# Binder changes against the TipAS antibiotic-recognition domain

A site that mixes oily side chains with acids and bases poses a double problem: a binder has to cover the nonpolar surface without stranding polar groups or pressing like charges together. Here that site belongs to a bacterial TipAS antibiotic-recognition domain-containing protein, and the binder is a two-helix miniprotein of 65 residues.

Target sequence: MNFEKEVKERWGNTEAYAEFNEKTKDYSKERFADINAGLEYIFRDFAELMQSGAEPISAEAQALVKKLQEYITENYYTCTDEILKGLGQMYVADDRLKDNIDKYADGTAEFVSKAIRIYCE

Starting binder: SRRERELAAILAALQLAEFIVEELIESGELDEDDDDAIQEVAQEAFEERYEEFLEFLEEQEAAQQ

Co-folded model of the target and the binder:
Amino acid sequence: MNFEKEVKERWGNTEAYAEFNEKTKDYSKERFADINAGLEYIFRDFAELMQSGAEPISAEAQALVKKLQEYITENYYTCTDEILKGLGQMYVADDRLKDNIDKYADGTAEFVSKAIRIYCE
Amino acid sequence: SRRERELAAILAALQLAEFIVEELIESGELDEDDDDAIQEVAQEAFEERYEEFLEFLEEQEAAQQ
Repeated sequence: MNFEKEVKERWGNTEAYAEFNEKTKDYSKERFADINAGLEYIFRDFAELMQSGAEPISAEAQALVKKLQEYITENYYTCTDEILKGLGQMYVADDRLKDNIDKYADGTAEFVSKAIRIYCE
Repeated sequence: SRRERELAAILAALQLAEFIVEELIESGELDEDDDDAIQEVAQEAFEERYEEFLEFLEEQEAAQQ
């Protein structure tokens, strides 16, 4: 998908984008699709945990937040706690992100956002 | 830092673009084999939201000061 090429062309010269560019410069569109599928499995894991009755502060929920942070670090860029906090805020602030995350179970995005906030405290 | 807010906004906008493309393919509105159409949809979704995400995060940071 040439989408990633356009992102690199428009933001590739910024200091913020340099790490993302270096990590992803040789990724194929199939690689990006695989990475996105892995993110969706992590959100599915959050939904299943929430449905089992776990709270966002639980050891299991906190382990999933750590898994998410490590996954982003492995595949995109070093995901600091501040970056992760921002993502958690976005997951509930944007209706399309929230609705997609909630496709596995209603309330999943709020659960993830709360778990991230606790993790980053 | 501003760098961290920019990176968060970039990833959130990338995730959104991927979700929108998946949704349109699933509904049949977008052909999964039409790479040019997919690129256009993804790029528009990213561009529409990236600046809004960055502004939101910058407002949150300013409110903490």

All structures and binding effects below are model predictions, and experiments could show otherwise. Each mutant is made from the running best, initially the starting binder. In every contact, the binder residue comes first and its target partners follow.

1. Q15M+R49K. Binder Gln15 rests on target Leu39 and hydrogen-bonds to Tyr91, while Arg49 forms a salt bridge with Asp94. The predicted interface is about as stable as before, so the running best stands. Met15 loses the hydrogen bond but adds Ile72 and Leu87, and Lys49 only grazes Asp94. Extra nonpolar packing may offset the lost polar bonds.

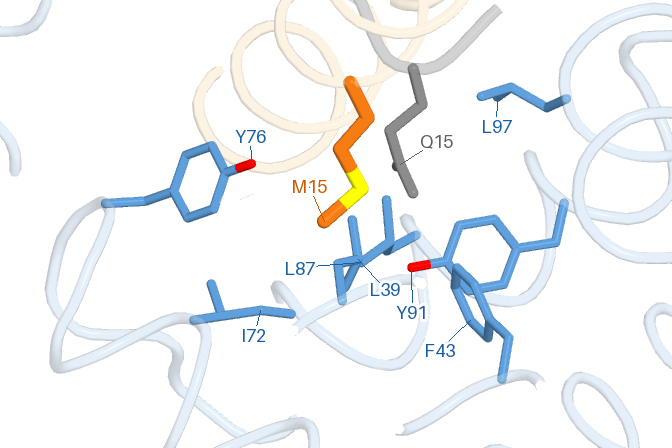
Q15M, with the old side chain gray, the new one orange, and target residues including Leu39, Ile72, Leu87 and Tyr91 blue. Only one of the repeated predictions is pictured each time, with dashes for its possible hydrogen bonds; only those that persist from model to model count as bonds in the text.

2. R49Y+Q64E. In the second helix, Arg49 pairs with target Asp94 and Gln64 brushes Lys85. The predicted affinity roughly equals that of the running best, and neither change is kept. Tyr49 hydrogen-bonds to Arg96, while Glu64 pairs with Lys85 and bonds to Gln89, perhaps just repaying the lost salt bridge.

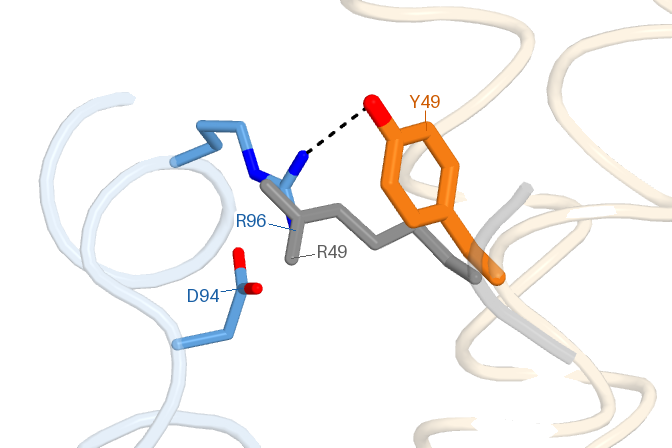
R49Y with target Asp94 and Arg96.

3. E4P+F46Y+Y50M. Glu4, early in the first helix, hydrogen-bonds to target Thr80; Phe46 covers Phe3, Val7 and Trp11; Tyr50 skims Trp11. Swapping these in is expected to leave a far weaker binder. Met50 meets Trp11, but Pro4 touches only Glu82 and Tyr46 only Phe3. The lost hydrogen bond and aromatic packing probably both matter.

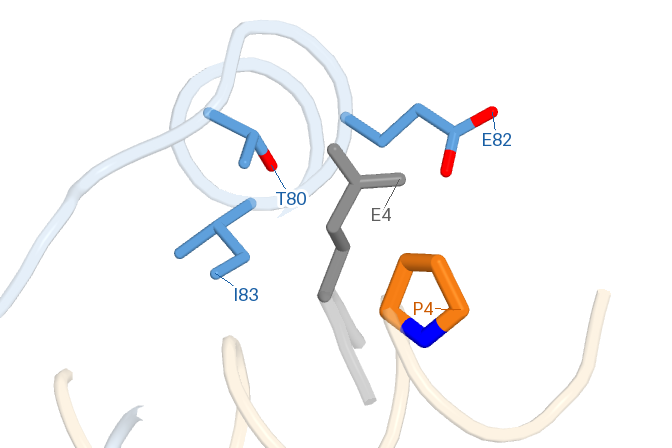
E4P with target Thr80, Glu82 and Ile83.

4. E4D+L7F+L14P. Along the first helix, Glu4 bonds to target Thr80, Leu7 lies against Ala16, Tyr77 and Ile83, and Leu14 against Phe3 and Phe20. The modelled interface is far less stable. No reliable binding arrangement emerges. Proline lacks a backbone NH and plausibly disrupts the middle of the helix, though its effect is not isolated.

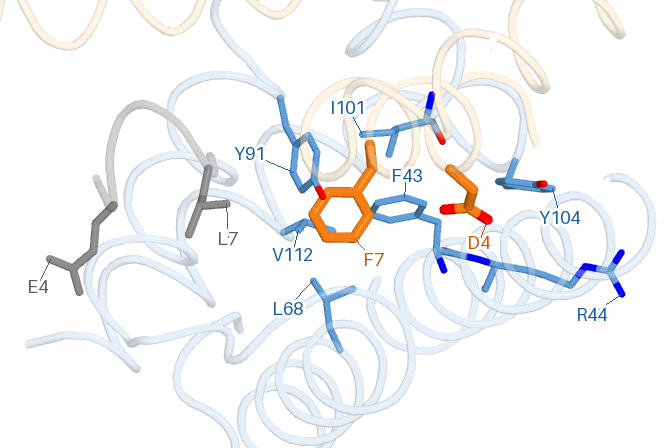
L7F and E4D, overlaid on the earlier design's pose, with target residues including Phe43, Tyr91 and Ile101.

5. L11A+Y50F+F56L. Leu11 nests among target Ile72, Tyr76, Tyr77 and Leu87; Tyr50 grazes Trp11; Phe56 covers Gln89, Met90 and Ala93. The computed affinity trails far behind that of the running best. The binder shifts: Ala11 keeps only Tyr77 and Leu87, Leu56 keeps only Met90, and Phe50 meets Val7. The smaller side chains likely underfill both hydrophobic patches.

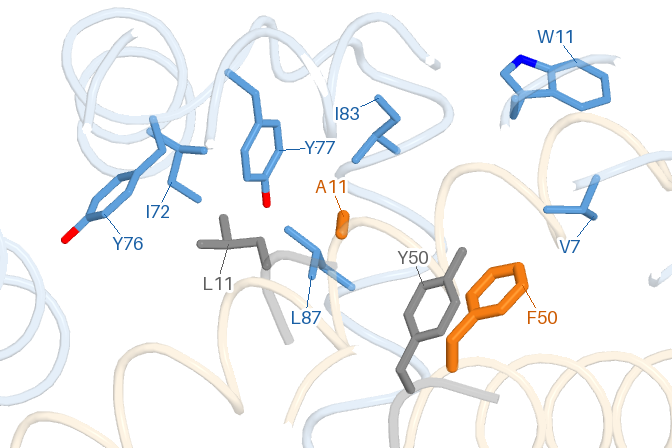
L11A and Y50F with target residues including Val7, Trp11, Ile72, Tyr77 and Leu87.

6. L7F+F53K+F56Y. Leu7 touches target Ala16, Tyr77 and Ile83; Phe53 covers Met90, Asp94 and Leu97; Phe56 also lies on Met90. These changes are predicted to leave a weaker binder. Phe7 loses Ala16 and a backbone hydrogen bond to Tyr77, Lys53 pairs with Asp94 but gives up Leu97, and Tyr56 keeps the old contacts. The new salt bridge seems insufficient to repay these losses.

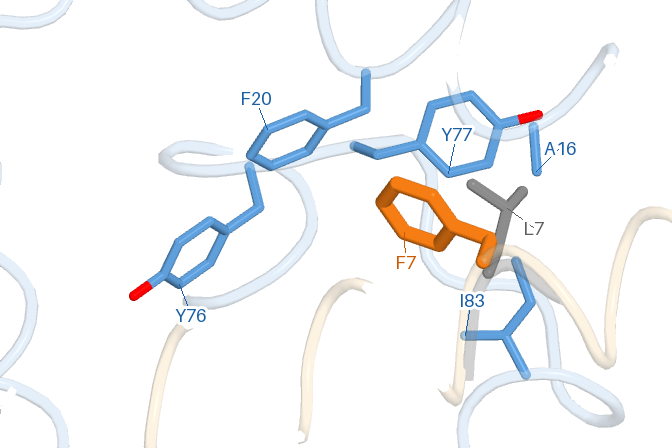
L7F with target Ala16, Phe20, Tyr76, Tyr77 and Ile83.

7. L16A+A42F. Leu16 leans on target Arg96 and Leu97, and Ala42 on Phe3. The modelled interface is about as stable as before, and the starting binder remains the running best. Ala16 scarcely reaches its partners, and Phe42 makes no lasting contact. Fresh packing of Ile10 on Phe20 and Leu14 on Tyr76 may compensate.

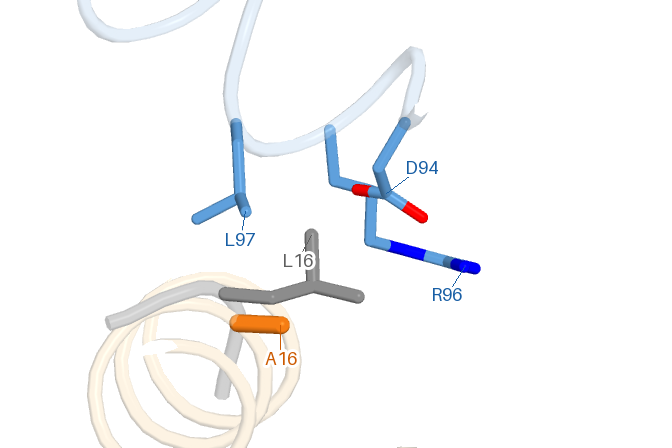
L16A with target Asp94, Arg96 and Leu97.

8. E4D+L14H. Glu4 bonds to target Thr80 beside the like-charged Glu82, and Leu14 contacts Phe3 and Phe20. The predicted affinity exceeds that of the running best, so both changes carry forward. Asp4 keeps the hydrogen bond and remains near Glu82, while His14 adds Phe32 and Tyr76. A flat, polar ring may suit this aromatic cluster, although neither change is tested alone.

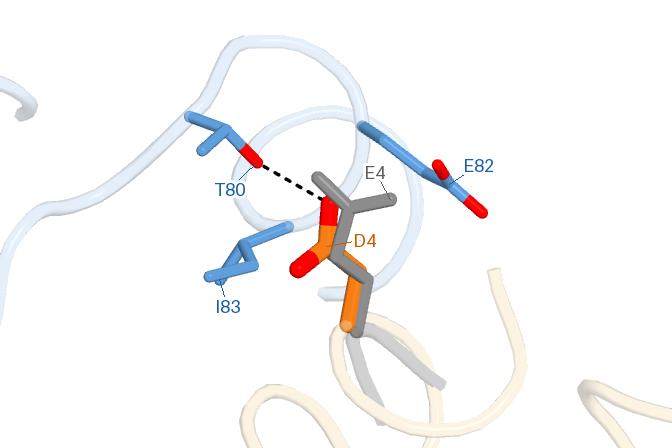
E4D with target Thr80, Glu82 and Ile83.

9. R3E+E18Y+E22Y+R49Y. Arg3 pairs with target Glu15 and Glu19, Glu18 touches Met1 and Asn36, Glu22 pairs with Lys103, and Arg49 lies near Arg96. Swapping these in is expected to leave a much weaker binder. Tyr18 finds Phe32, Tyr22 the Ala33 backbone and Tyr49 Arg96, but the salt bridges from positions 3 and 22 vanish. Placing Glu3 by an acidic target patch probably adds to the cost.

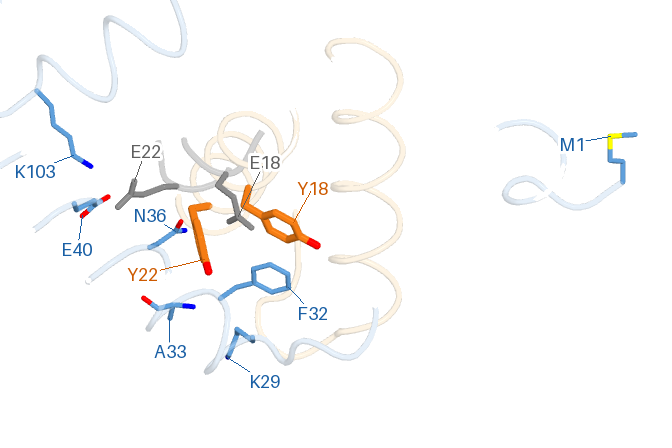
E22Y and E18Y with target residues including Phe32, Ala33, Asn36 and Lys103.

10. E6L+Q15G+E18Y+F19K. Glu6 touches target Ala16, Gln15 bonds to Tyr91, Glu18 meets Met1 and Asn36, and Phe19 covers Glu40, Leu97 and Asn100. The predicted interface is far less stable. The binder cannot be placed with confidence, so contacts offer no explanation. Glycine may loosen the helix while the loss of the ring removes packing.

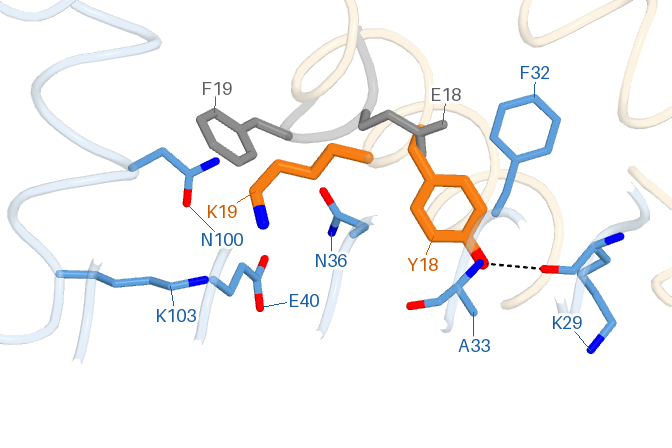
E18Y and F19K with target residues including Phe32, Asn36, Glu40 and Asn100.

11. E22Q+I38W+A42L+F53L. Glu22 pairs with target Lys103, Ile38 and Ala42 touch Met1, and Phe53 spans Met90, Asp94 and Leu97. The computed affinity trails that of the running best. Gln22 and Leu42 hold no stable contacts, Trp38 moves to Lys29, and Leu53 reaches only Met90. Thinner hydrophobic cover and the missing salt bridge are plausible causes.

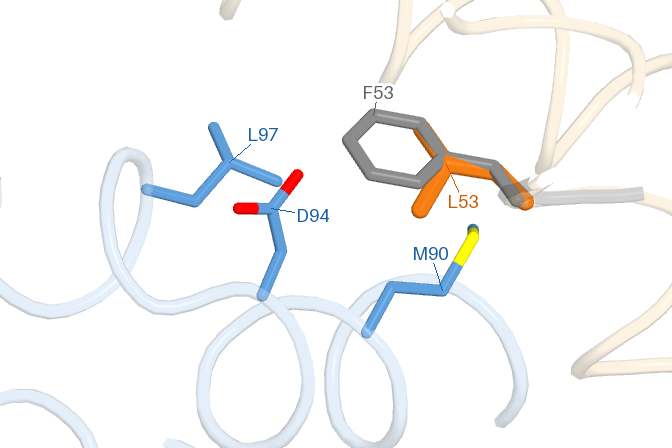
F53L with target Met90, Asp94 and Leu97.

12. S1N+H14L+I38W. Ser1 makes a backbone hydrogen bond with target Glu82, His14 sits among Phe3, Phe20, Phe32 and Tyr76, and Ile38 touches Met1. These changes are predicted to leave a weaker binder. Asn1 keeps the bond and Trp38 meets Lys29, but Leu14 retains only Phe20. This supports a role for histidine, though the tryptophan may share the blame.

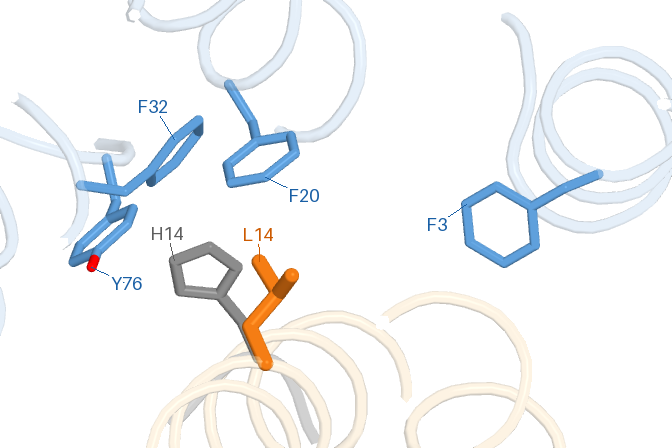
H14L with target Phe3, Phe20, Phe32 and Tyr76.

13. F19T+Q43M+F46G+E47N. Phe19 covers target Glu40, Leu97 and Asn100, Gln43 and Phe46 touch Phe3, and Glu47 lies near Glu6. The modelled interface is less stable. Asn47 gains Val7 and Trp11, but Thr19 keeps only Asn100, Met43 disengages and Gly46 hardly reaches the target. Removing both aromatic rings likely costs packing.

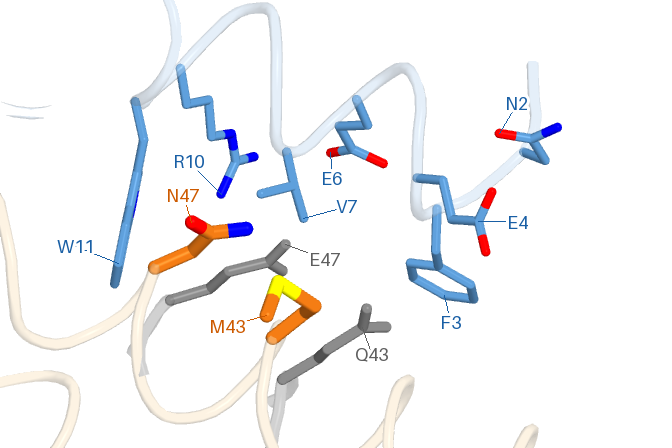
E47N and Q43M with target residues including Phe3, Glu6, Val7 and Trp11.

14. E6Q+F19Y+R49K. Glu6 rests on target Ala16, Phe19 on Glu40, Leu97 and Asn100, and Arg49 sits near the like-charged Arg96. The predicted affinity exceeds that of the running best, and all three changes carry forward. Gln6 still touches Ala16, Tyr19 hydrogen-bonds to Asn100, and Lys49 pairs with Asp94, although Gln15 loses Tyr91. Better polar matching is a plausible joint reason.

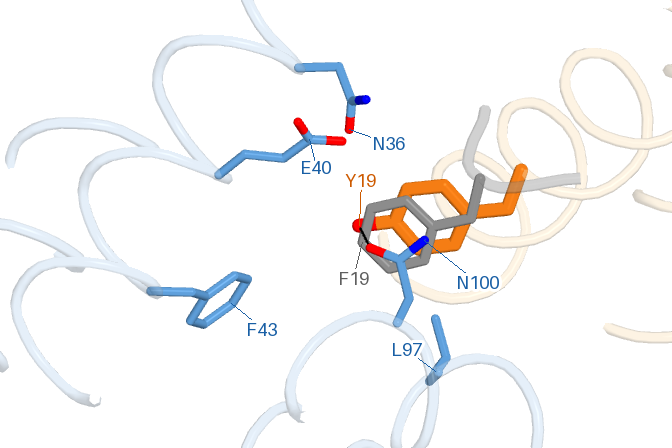
F19Y with target Asn36, Glu40, Phe43, Leu97 and Asn100.

15. E18L+E22Q+E23V. Glu18 grazes target Phe32 and Asn36, Glu22 lies near Glu40, and Glu23 pairs with Arg96. Swapping these in is expected to leave a weaker binder. Leu18 and Val23 find no lasting partners, and Gln22 only brushes Glu40. Losing the salt bridge probably outweighs any relief from repulsion.

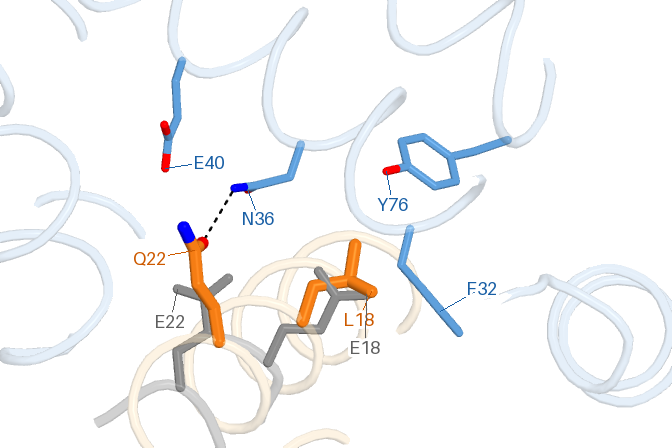
E18L and E22Q with target Phe32, Asn36, Glu40 and Tyr76.

16. S1K+A8Y+E18M+D35Q. Ser1 bonds to target Glu82, Ala8 fits against Ile83 and Gly86, Glu18 skims Phe32 and Asn36, and Asp35 pairs with Lys29. The computed interface is far less stable. No trustworthy placement results. Tyrosine may be too large where alanine lies against the target helix, but this remains a guess.

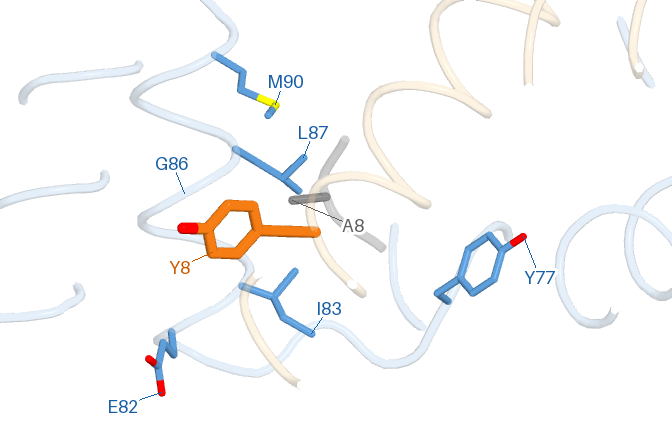
A8Y with target residues including Ile83, Gly86, Leu87 and Met90.

17. L7F+D35K+E51S. Leu7 touches target Ala16, Glu19, Tyr77 and Ile83, Asp35 pairs with Lys29, and Glu51 with Arg10. The predicted affinity trails far behind that of the running best. Phe7 keeps its neighbours but loses the backbone bond to Tyr77, and both salt bridges disappear. Lys35 may also be repelled by the target lysine.

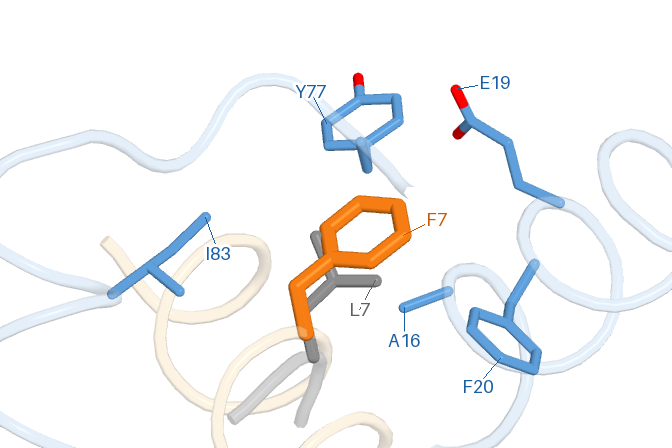
L7F with target Ala16, Glu19, Phe20, Tyr77 and Ile83.

18. L7K+A12G+E18R+Q64E. Leu7 lies against target Ala16, Glu19, Tyr77 and Ile83; Ala12 touches Met90; Glu18 grazes Phe32 and Asn36; Gln64 brushes Lys85 and Gln89. Swapping these in is predicted to leave a stronger binder, which becomes the running best. Lys7 preserves most packing and the Tyr77 backbone bond while pairing with Glu19. Arg18 bonds to Asn36 and pairs with Glu40, Glu64 pairs with Lys85, and Gly12 makes little contact. Charge complementarity is the likely shared reason, though the same Glu64 contacts bring no net gain in mutant 2.

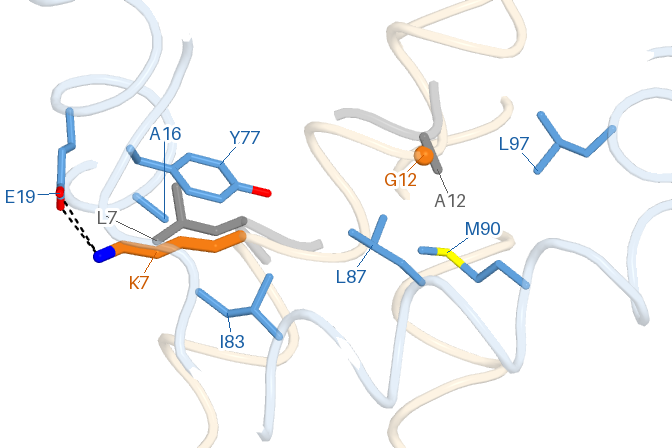
L7K and A12G with target residues including Glu19, Tyr77, Ile83 and Met90.

19. K7V+Q15F+Y50W+E51Y. Lys7 pairs with target Glu19 and Gln15 bonds to Tyr91, while binder Tyr50 and Glu51 have no regular partners. The modelled interface is less stable. Val7 loses the salt bridge and backbone bond, Phe15 trades Tyr91 and Leu97 for Tyr76 and Leu87, and Trp50 and Tyr51 reach Trp11. Added aromatic packing apparently fails to replace the polar bonds.

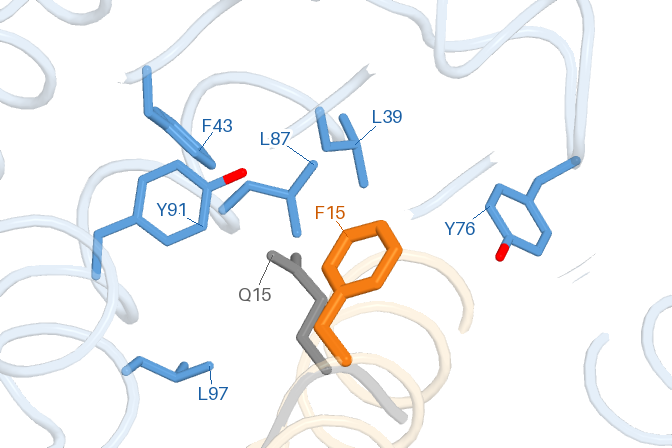
Q15F with target residues including Leu39, Tyr76, Leu87 and Tyr91.

The overall best is mutant 18, which carries E4D+E6Q+L7K+A12G+L14H+E18R+F19Y+R49K+Q64E. It is predicted to bind far better than the starting binder, through a confidently modelled interface.

Final binder: SRRDRQKAAILGAHQLARYIVEELIESGELDEDDDDAIQEVAQEAFEEKYEEFLEFLEEQEAAEQ

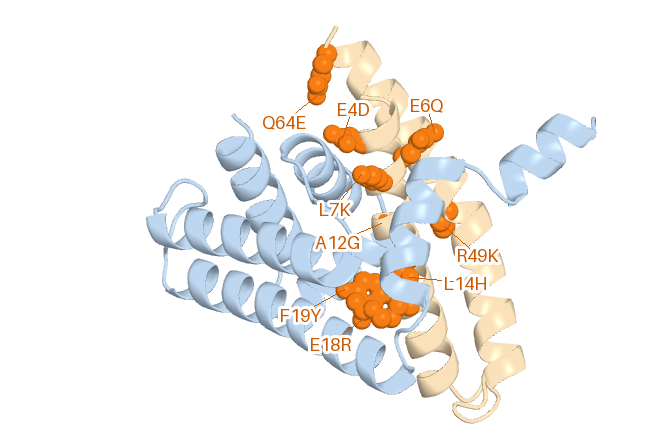
The whole final complex, with the target pale blue, the binder pale orange, and side chains that differ from the start as orange spheres.

Because changes always come in groups, preferences at single positions are inferences. The predictions favor a hydrophobic centre, with binder Leu11 filling the pocket at target Ile72, Tyr76, Tyr77 and Leu87, and binder Phe53 and Phe56 covering target Met90. Along the binder's first helix, they favor a small residue at 8, histidine at 14 against target Phe20, and an aromatic ring at 19 over target Leu97, preferably one that can also hydrogen-bond. Position 15 accepts a flexible glutamine or methionine beside target Tyr91.

Around that centre, the predictions favor matched polar groups: binder Asp4 with target Thr80, Lys7 with Glu19, Arg18 with Glu40, Glu23 with Arg96, and Asp35 with Lys29. In the binder, they argue against proline in the first helix, phenylalanine at 7, bulk at 8, smaller side chains at 11, 19 or 53, and trading salt bridges for extra nonpolar surface.